Interviewer: What is the target, and where does the nanobody sit?

Designer: It is a bacterial DUF1080 domain-containing protein. The site spans strands rich in aromatic residues and their neighbouring loops. All structures and outcomes here are computed, not measured.

Interviewer: The target sequence is: MKPVWLSIFASLLFVSCSSYQRDFKESKNEFRSAIKLKPAPTGPWKGTWKSEVNGHQGPLWCMIKRDESSPSTYNFRYRAGWGLLQFGDYTHPITTTQEDGALSLNHSMTLPNNFGTYRVKGQVSPTRFECRFQGNGDKGTMTLQRPL

The starting nanobody, numbered sequentially along its chain, is: QVQLQESGGGLVQPGGSLRLSCAASGLTFSDYVLGWFRQAPGKEREFVAMIIIIGGRTDYADSVKGRFTISRDNGKNTVYLQMDSLKPEDTAVYYCAATPPRFPFFRGAGGYDSWGQGTQVTVSS

Folding the sequences together gives this model.
């Protein structure tokens, strides 16, 4: 139990890092197998986040899955980087509209403690992932591509 | 339960220096981003500086860049804000905040899960 807890804690830093990247590699393998059956916006994505406030940017990984209990909702599972550091393994459920196999994102959420609204707007097609974010003191872009 | 305790606030003359401390407990320090925010009377809370504890990468508001330095002591679970060349407009309550990193929410107060009680900094002749 204690060694498992230490491994789980290291997993929140390193095994979450390696767990995310292991899951991402598996998602790439599944995507390669499925790409010929039906193009879809789900699956793995890799690219760049960029802030327009300070010009900072870094790598961004995303895995998209459809929420089986809410068909218009997609779960965006992200991991971000800055320089050589990677951090985070967080899932953002986003209710979308679907147009010609692409997801249209126009999602808002109220930040806690009256810190305003956070918005994500953009499109995710089977081959292109381009979104803008704005709120919480920052704004910018997320531009991702298939990681083949 | 994450707890943050600020210290080091006070009264200082323009051009002076002050060092704030934020001691963190109830967390695994290296998993967190720690930030400093400030709020002057009648104004909204604004970003001052942040540090991603693992790796030590930092960001600063333009208004304090070159004058303020955020740093960490991992052995003490503590971040510091060294404030040099202080100006009357730096007068505010300074708050420490902490969160697990979330893309891309480091500069906004709404992205931080935990907050300290604040410490007053007054820059006056």
């Amino acid at each position: 139990m204690k060694p498992v807890w230490l491994s789980i804690f290291a997993s929140l830093l390193f095994v979450s890092c390696s767990s995310y990247q292991r899951d991402f590699k598996e998602s790439k393998n599944e995507f390669r197998s499925a790409i010929k059956l039906k193009p879809a916006p789900t699956g793995p994505w890799k690219g760049t986040w960029k802030s327009e406030v300070n010009g900072h940017q870094g790598p961004l990984w995303c895995m998209i899955k459809r929420d089986e209990s809410s068909p218009s909702t997609y779960n965006f599972r992200y991991r971000a980087g800055w320089g050589l550091l990677q951090f985070g393994d967080y899932t953002h459920p986003i209710t979308t509209t679907q147009e010609d196999g692409a997801l249209s994102l126009n999602h808002s959420m109220t930040l806690p403690n009256n810190f305003g609204t956070y918005r994500v707007k953009g499109q995710v097609s089977p081959t292109r992932f381009e979104c803008r974010f704005q709120g919480n003191g920052d704004k910018g872009t997320m531009t991702l591509q298939r990681p083949l | 339960q994450v707890q943050l305790q600020e210290s080091g606030g006070g009264l200082v003359q323009p051009g002076g220096s002050l060092r704030l401390s934020c001691a963190a407990s109830g967390l695994t320090f290296s998993d967190y981003v720690l930030g400093w925010f400030r709020q002057a009377p009648g104004k909204e809370r604004e970003f001052v500086a942040m540090i991603i504890i693992i790796g030590g990468r930092t960001d600063y508001a333009d208004s304090v860049k070159g004058r303020f330095t955020i740093s960490r002591d991992n052995g003490k679970n503590t971040v510091y804000l060294q404030m040099d060349s202080l100006k009357p407009e730096d007068t505010a309550v300074y708050y420490c905040a902490a969160t697990p990193p979330r893309f891309p929410f480091f500069r906004g107060a709404g992205g931080y899960d935990s907050w300290g009680q604040g410490t007053q900094v007054t820059v006056s002749s």

What happens with R57I in the nanobody's CDR2 loop, plus G108A and A109L in CDR3?

Designer: Predicted affinity is lower, so the start remains the incumbent, our best design so far. Originally, R57 rests against target W82, A109 meets target F115, and the backbones of G108 and A109 hydrogen-bond to target N136. Larger side chains may disturb those bonds, but the variant has no reliable pose.

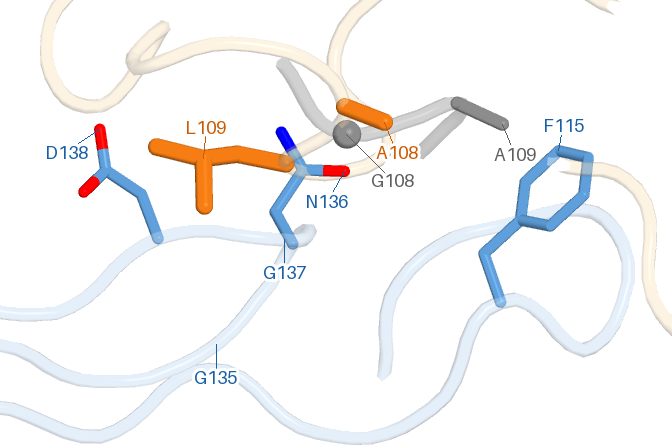
G108A and A109L are overlaid on the earlier pose, with old side chains gray, new ones orange, and target residues, including F115 and N136, blue. Each close-up shows one of several predicted models, with close polar atoms joined by dashes; the text goes by what most predictions agree on, which may be fewer bonds.

Interviewer: What about S30L in CDR1, with D59L and G108L?

Designer: This is a far poorer predicted binder. S30 has no stable contact to lose, but leucine cannot replace the polar side chain of D59, which hydrogen-bonds to target N54. It may also crowd position 108, though the variant's placement is uncertain.

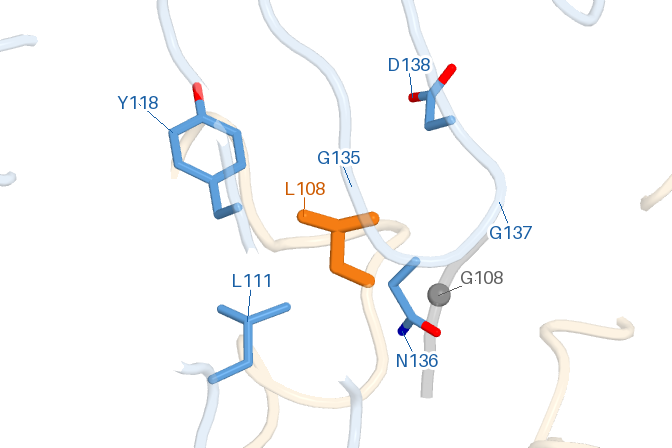
G108L appears with target Y118, N136 and D138.

Interviewer: And just R57I with G108A?

Designer: The pair is expected to reduce affinity, so a loss occurs even without A109L. With no dependable pose, the fate of the contacts with target W82 and N136 is unknown.

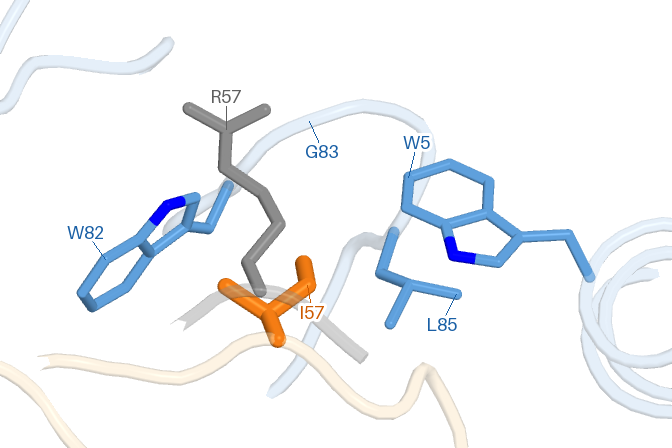
R57I is shown with target W82 and L85.

Interviewer: How about G108A with A109L?

Designer: Predicted affinity is much lower, and the start stays. Both changes add bulk where the backbone bonds to target N136. That may strain this version of the loop, but no clear pose confirms it.

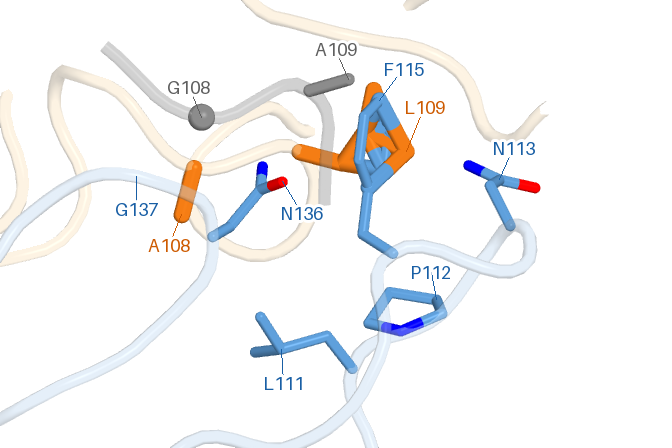
G108A and A109L appear with target F115 and N136.

Interviewer: What does R57I do alongside P101A in CDR3?

Designer: It gives a better predicted binder, and both changes carry forward. I57 keeps target W82 and adds target L85, a hydrophobic pair suited to isoleucine. A101 still meets target F87 and gains a backbone hydrogen bond with target G88, plausibly because alanine has the amide hydrogen that proline lacks. A109 loses its bond to target N136. Neither change can take sole credit.

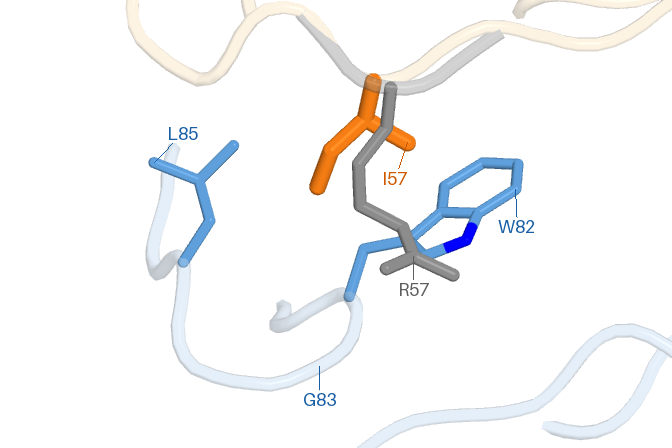
R57I is drawn with target W82, G83 and L85.

Interviewer: On that incumbent, what about G108A, A109L and D113E, all in CDR3?

Designer: They are expected to reduce affinity. Position 108 loses its backbone bond to target N136, and L109 leaves target F115, only grazing that asparagine. Position 113 has no steady contact either way. Binder F37 picks up target F115, while binder R107 loses target N54.

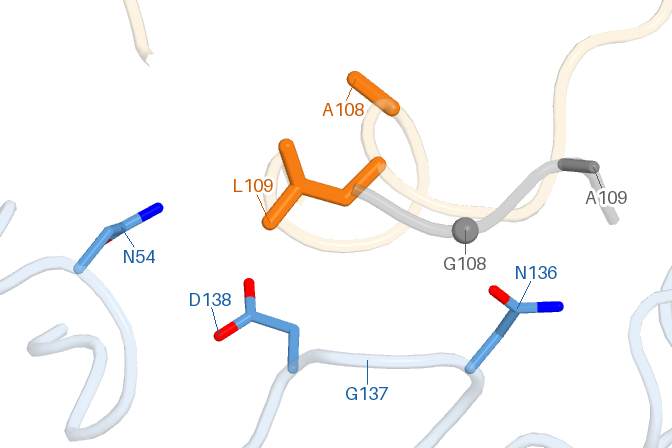
G108A and A109L appear near target N136 and D138, with the old binder overlaid on the new pose.

Interviewer: And G108A and A109L without D113E?

Designer: Predicted affinity is far lower than the incumbent's, so D113E seems to soften the loss. The bond to target N136 and packing against target F115 are at stake, but no trustworthy pose shows what replaces them.

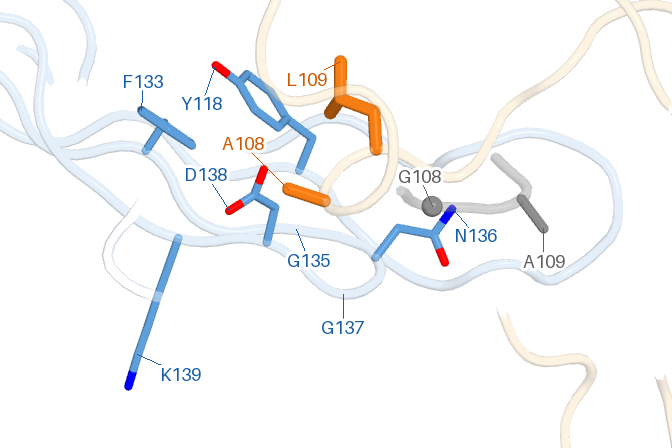
G108A and A109L are overlaid on the earlier pose near target F133 and N136.

Interviewer: What comes of D59N, A101L and R102E?

Designer: A much poorer predicted binder, with no settled pose. In the incumbent, D59 bonds to target N54, A101 fits against target F87 and G88, and R102 lies on target Y90. Altered charges or crowding at 101 could each be responsible.

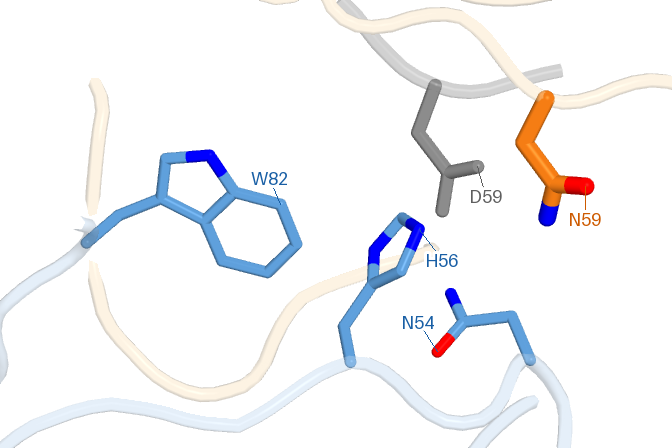
D59N is shown with target N54, H56 and W82.

Interviewer: How do M50I and T58D in CDR2 fare with G111N in CDR3?

Designer: Predicted affinity is lower. I50 loses methionine's contact with target W82, perhaps because the branched side chain has less reach. D58 gives up a faint contact with target H56, and N111 only brushes target F133, N136 and D138. Binder F105 gains target S51.

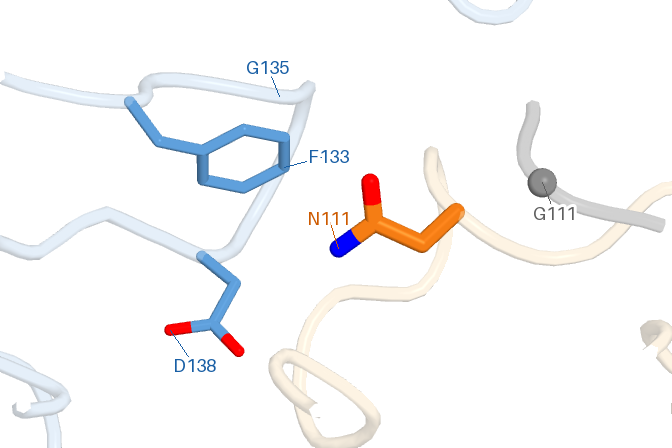
G111N appears with target F133, G135 and D138.

Interviewer: What about G108A, A109L and G111V?

Designer: Together they are expected to enhance affinity, and this becomes the incumbent. A108 now sits against target F133, while L109 keeps target F115 and takes over the backbone bond to target N136. Binder F105 and R107 also gain contacts. The same pair without G111V does much worse, so valine makes the difference here. It only skims target F133, so it may act by shaping the loop.

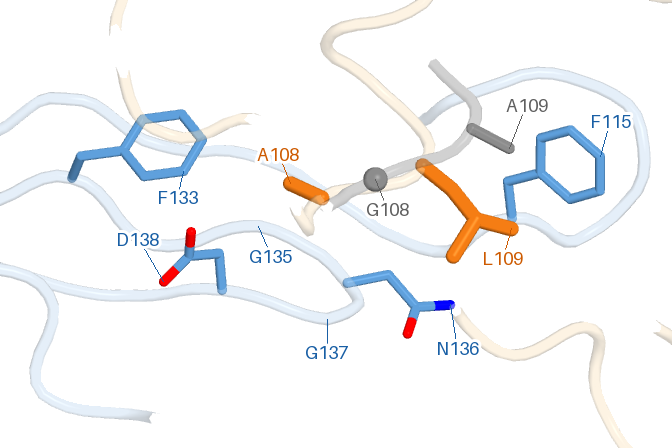
G108A and A109L are drawn with target F115, F133 and N136.

Interviewer: And F105G with V111L, both in CDR3?

Designer: Predicted affinity is much lower. The F105 ring contacts a broad patch including target W49, F133 and M142, which glycine cannot fill. The new leucine reaches target Y118, but the pose shifts, and binder P104 and A108 lose target A80 and F133 respectively. The missing ring is the likelier cause, though it is not isolated.

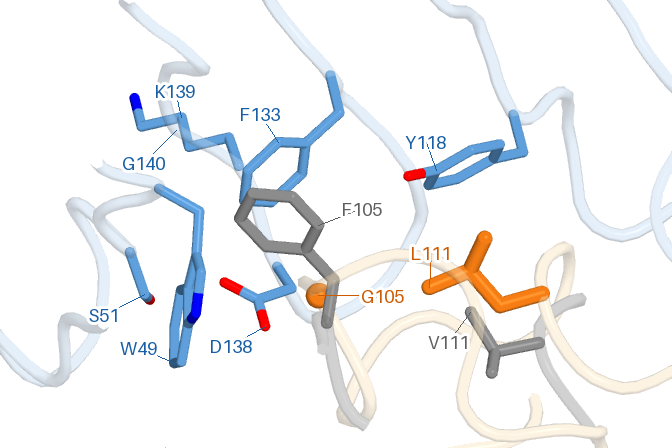
F105G and V111L appear with target W49, Y118 and F133.

Interviewer: What happens with R102K and A108G?

Designer: The variant is a far poorer predicted binder. Lysine preserves the contact with target Y90, but G108 loses target F133, and neighbouring L109 loses its backbone bond to target N136. This suggests that alanine's methyl group now helps hold the loop in place.

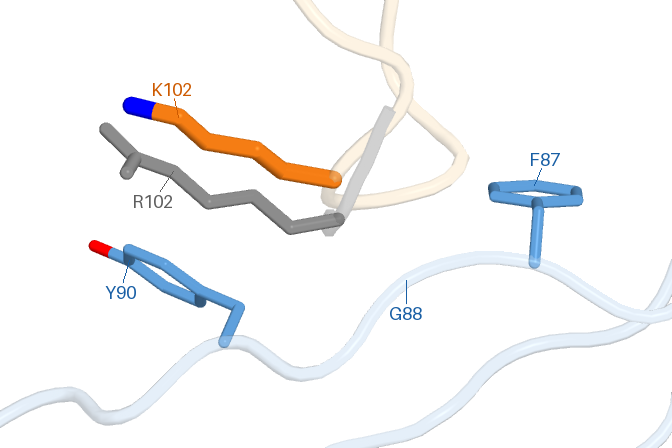
R102K is shown with target F87, G88 and Y90.

Interviewer: How about L109Y with D113E?

Designer: Predicted affinity is higher, and both changes join the incumbent. Y109 retains leucine's contacts, adds target G116 and forms a hydrogen bond involving backbone with target N114. The broad ring may suit this loop surface. E113, longer than aspartate, reaches target L111. Binder G110 also bonds to target N114, and V111 settles against target Y118 and F133, although binder F105 loses target K50 and framework W115 loses target F115.

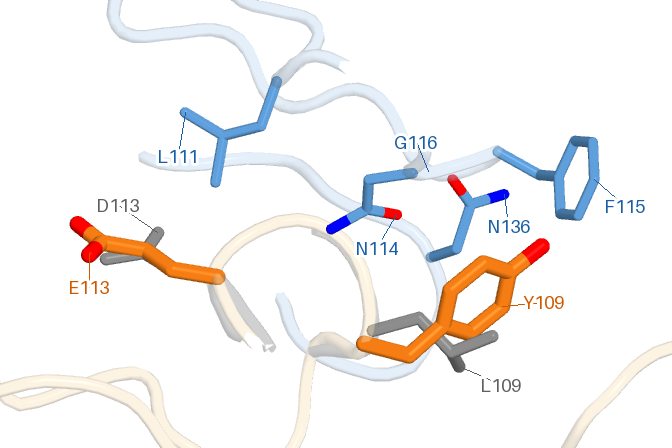
L109Y and D113E appear with target L111, N114, F115 and N136.

Interviewer: What do D59K and F103I do?

Designer: They are expected to reduce affinity sharply. D59K reverses the charge of the residue bonding to target N54, and F103I removes a ring lying against target Y78 and M142. Either could matter, and the variant cannot be placed reliably.

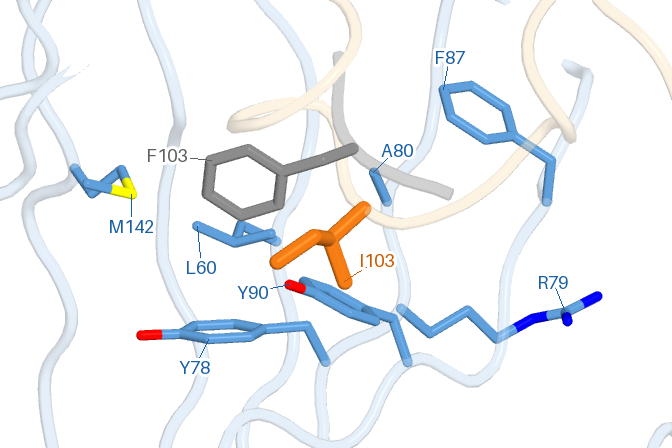
F103I is overlaid on the earlier pose near target Y78 and M142.

Interviewer: And P104A with E113Y?

Designer: Predicted affinity is far lower. P104 nestles against target W49 and A80 and may stiffen CDR3, while tyrosine may fit poorly where E113 meets target L111. Without a credible pose, both ideas remain inferences.

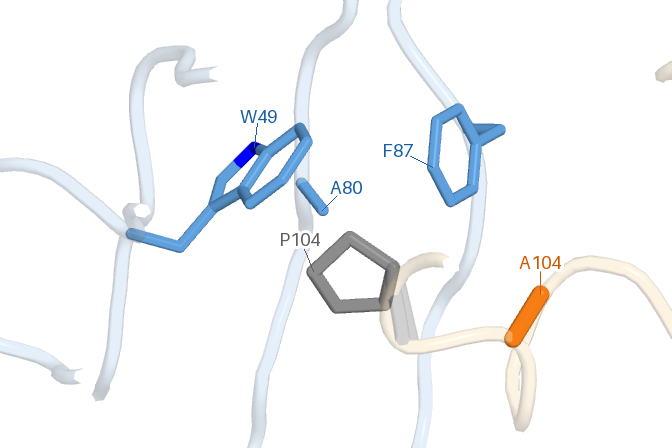
P104A is overlaid on the earlier pose near target W49, A80 and F87.

Interviewer: What about A101L, G110Y and E113S?

Designer: That is a much poorer predicted binder, so the incumbent stands. A101 and G110 make backbone bonds with target G88 and N114 respectively, close approaches that bulky side chains might block. Serine may also fall short of target L111. The new pose is too uncertain to tell.

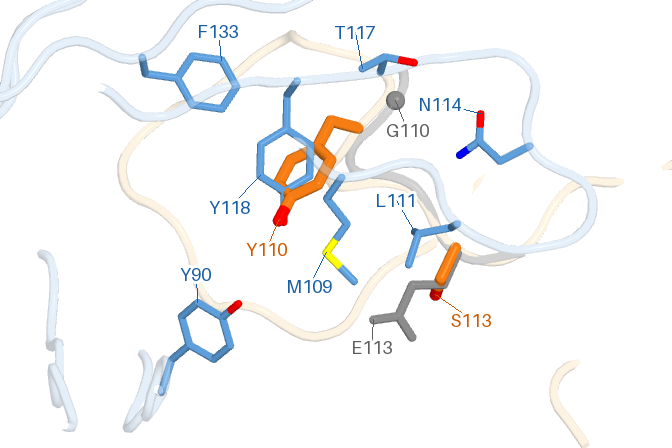
G110Y and E113S are overlaid on the earlier pose near target L111, N114 and Y118.

Interviewer: Which design is best overall?

Designer: The one carrying R57I, P101A, G108A, A109Y, G111V and D113E. Its predicted affinity is far higher than the start's, and its interface is modelled with confidence.

Its sequence is: QVQLQESGGGLVQPGGSLRLSCAASGLTFSDYVLGWFRQAPGKEREFVAMIIIIGGITDYADSVKGRFTISRDNGKNTVYLQMDSLKPEDTAVYYCAATPARFPFFRAYGVYESWGQGTQVTVSS

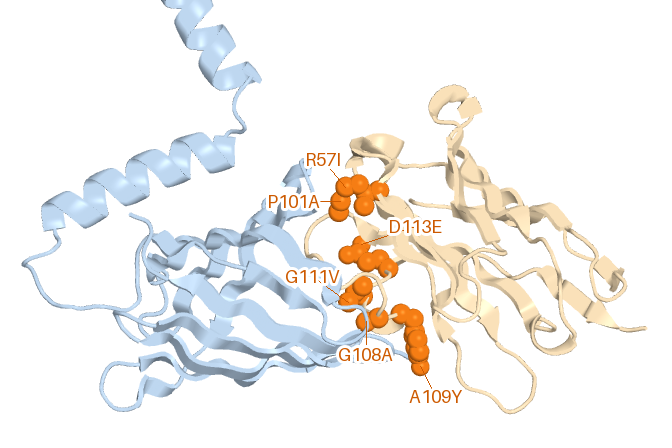
The whole final complex shows the target in pale blue and the binder in pale orange, with side chains that differ from the start as orange spheres.

Interviewer: So what does this target want from a binder?

Designer: The predictions favor hydrophobic CDR2 residues, M50, I52, I54 and I57, over the patch formed by target W82, L85 and F87, with D59 bonding to target N54. In CDR3, they favor F103, P104 and F105, two aromatic rings around a proline, covering target W49, Y78, A80, F133 and M142.

They also favor small residues at binder 101 and 110, where the backbone bonds to target G88 and N114. Binder A108 and V111 supply compact packing against target F133, Y109 covers target F115 and N136, and E113 reaches target L111.

Variants that strip those rings, replace D59 or enlarge A101 or G110 all have lower predicted affinity, though each carries other changes too. Binder positions 108 to 111 are best treated as a unit, since added bulk at 108 and 109 is favored here only with valine at 111.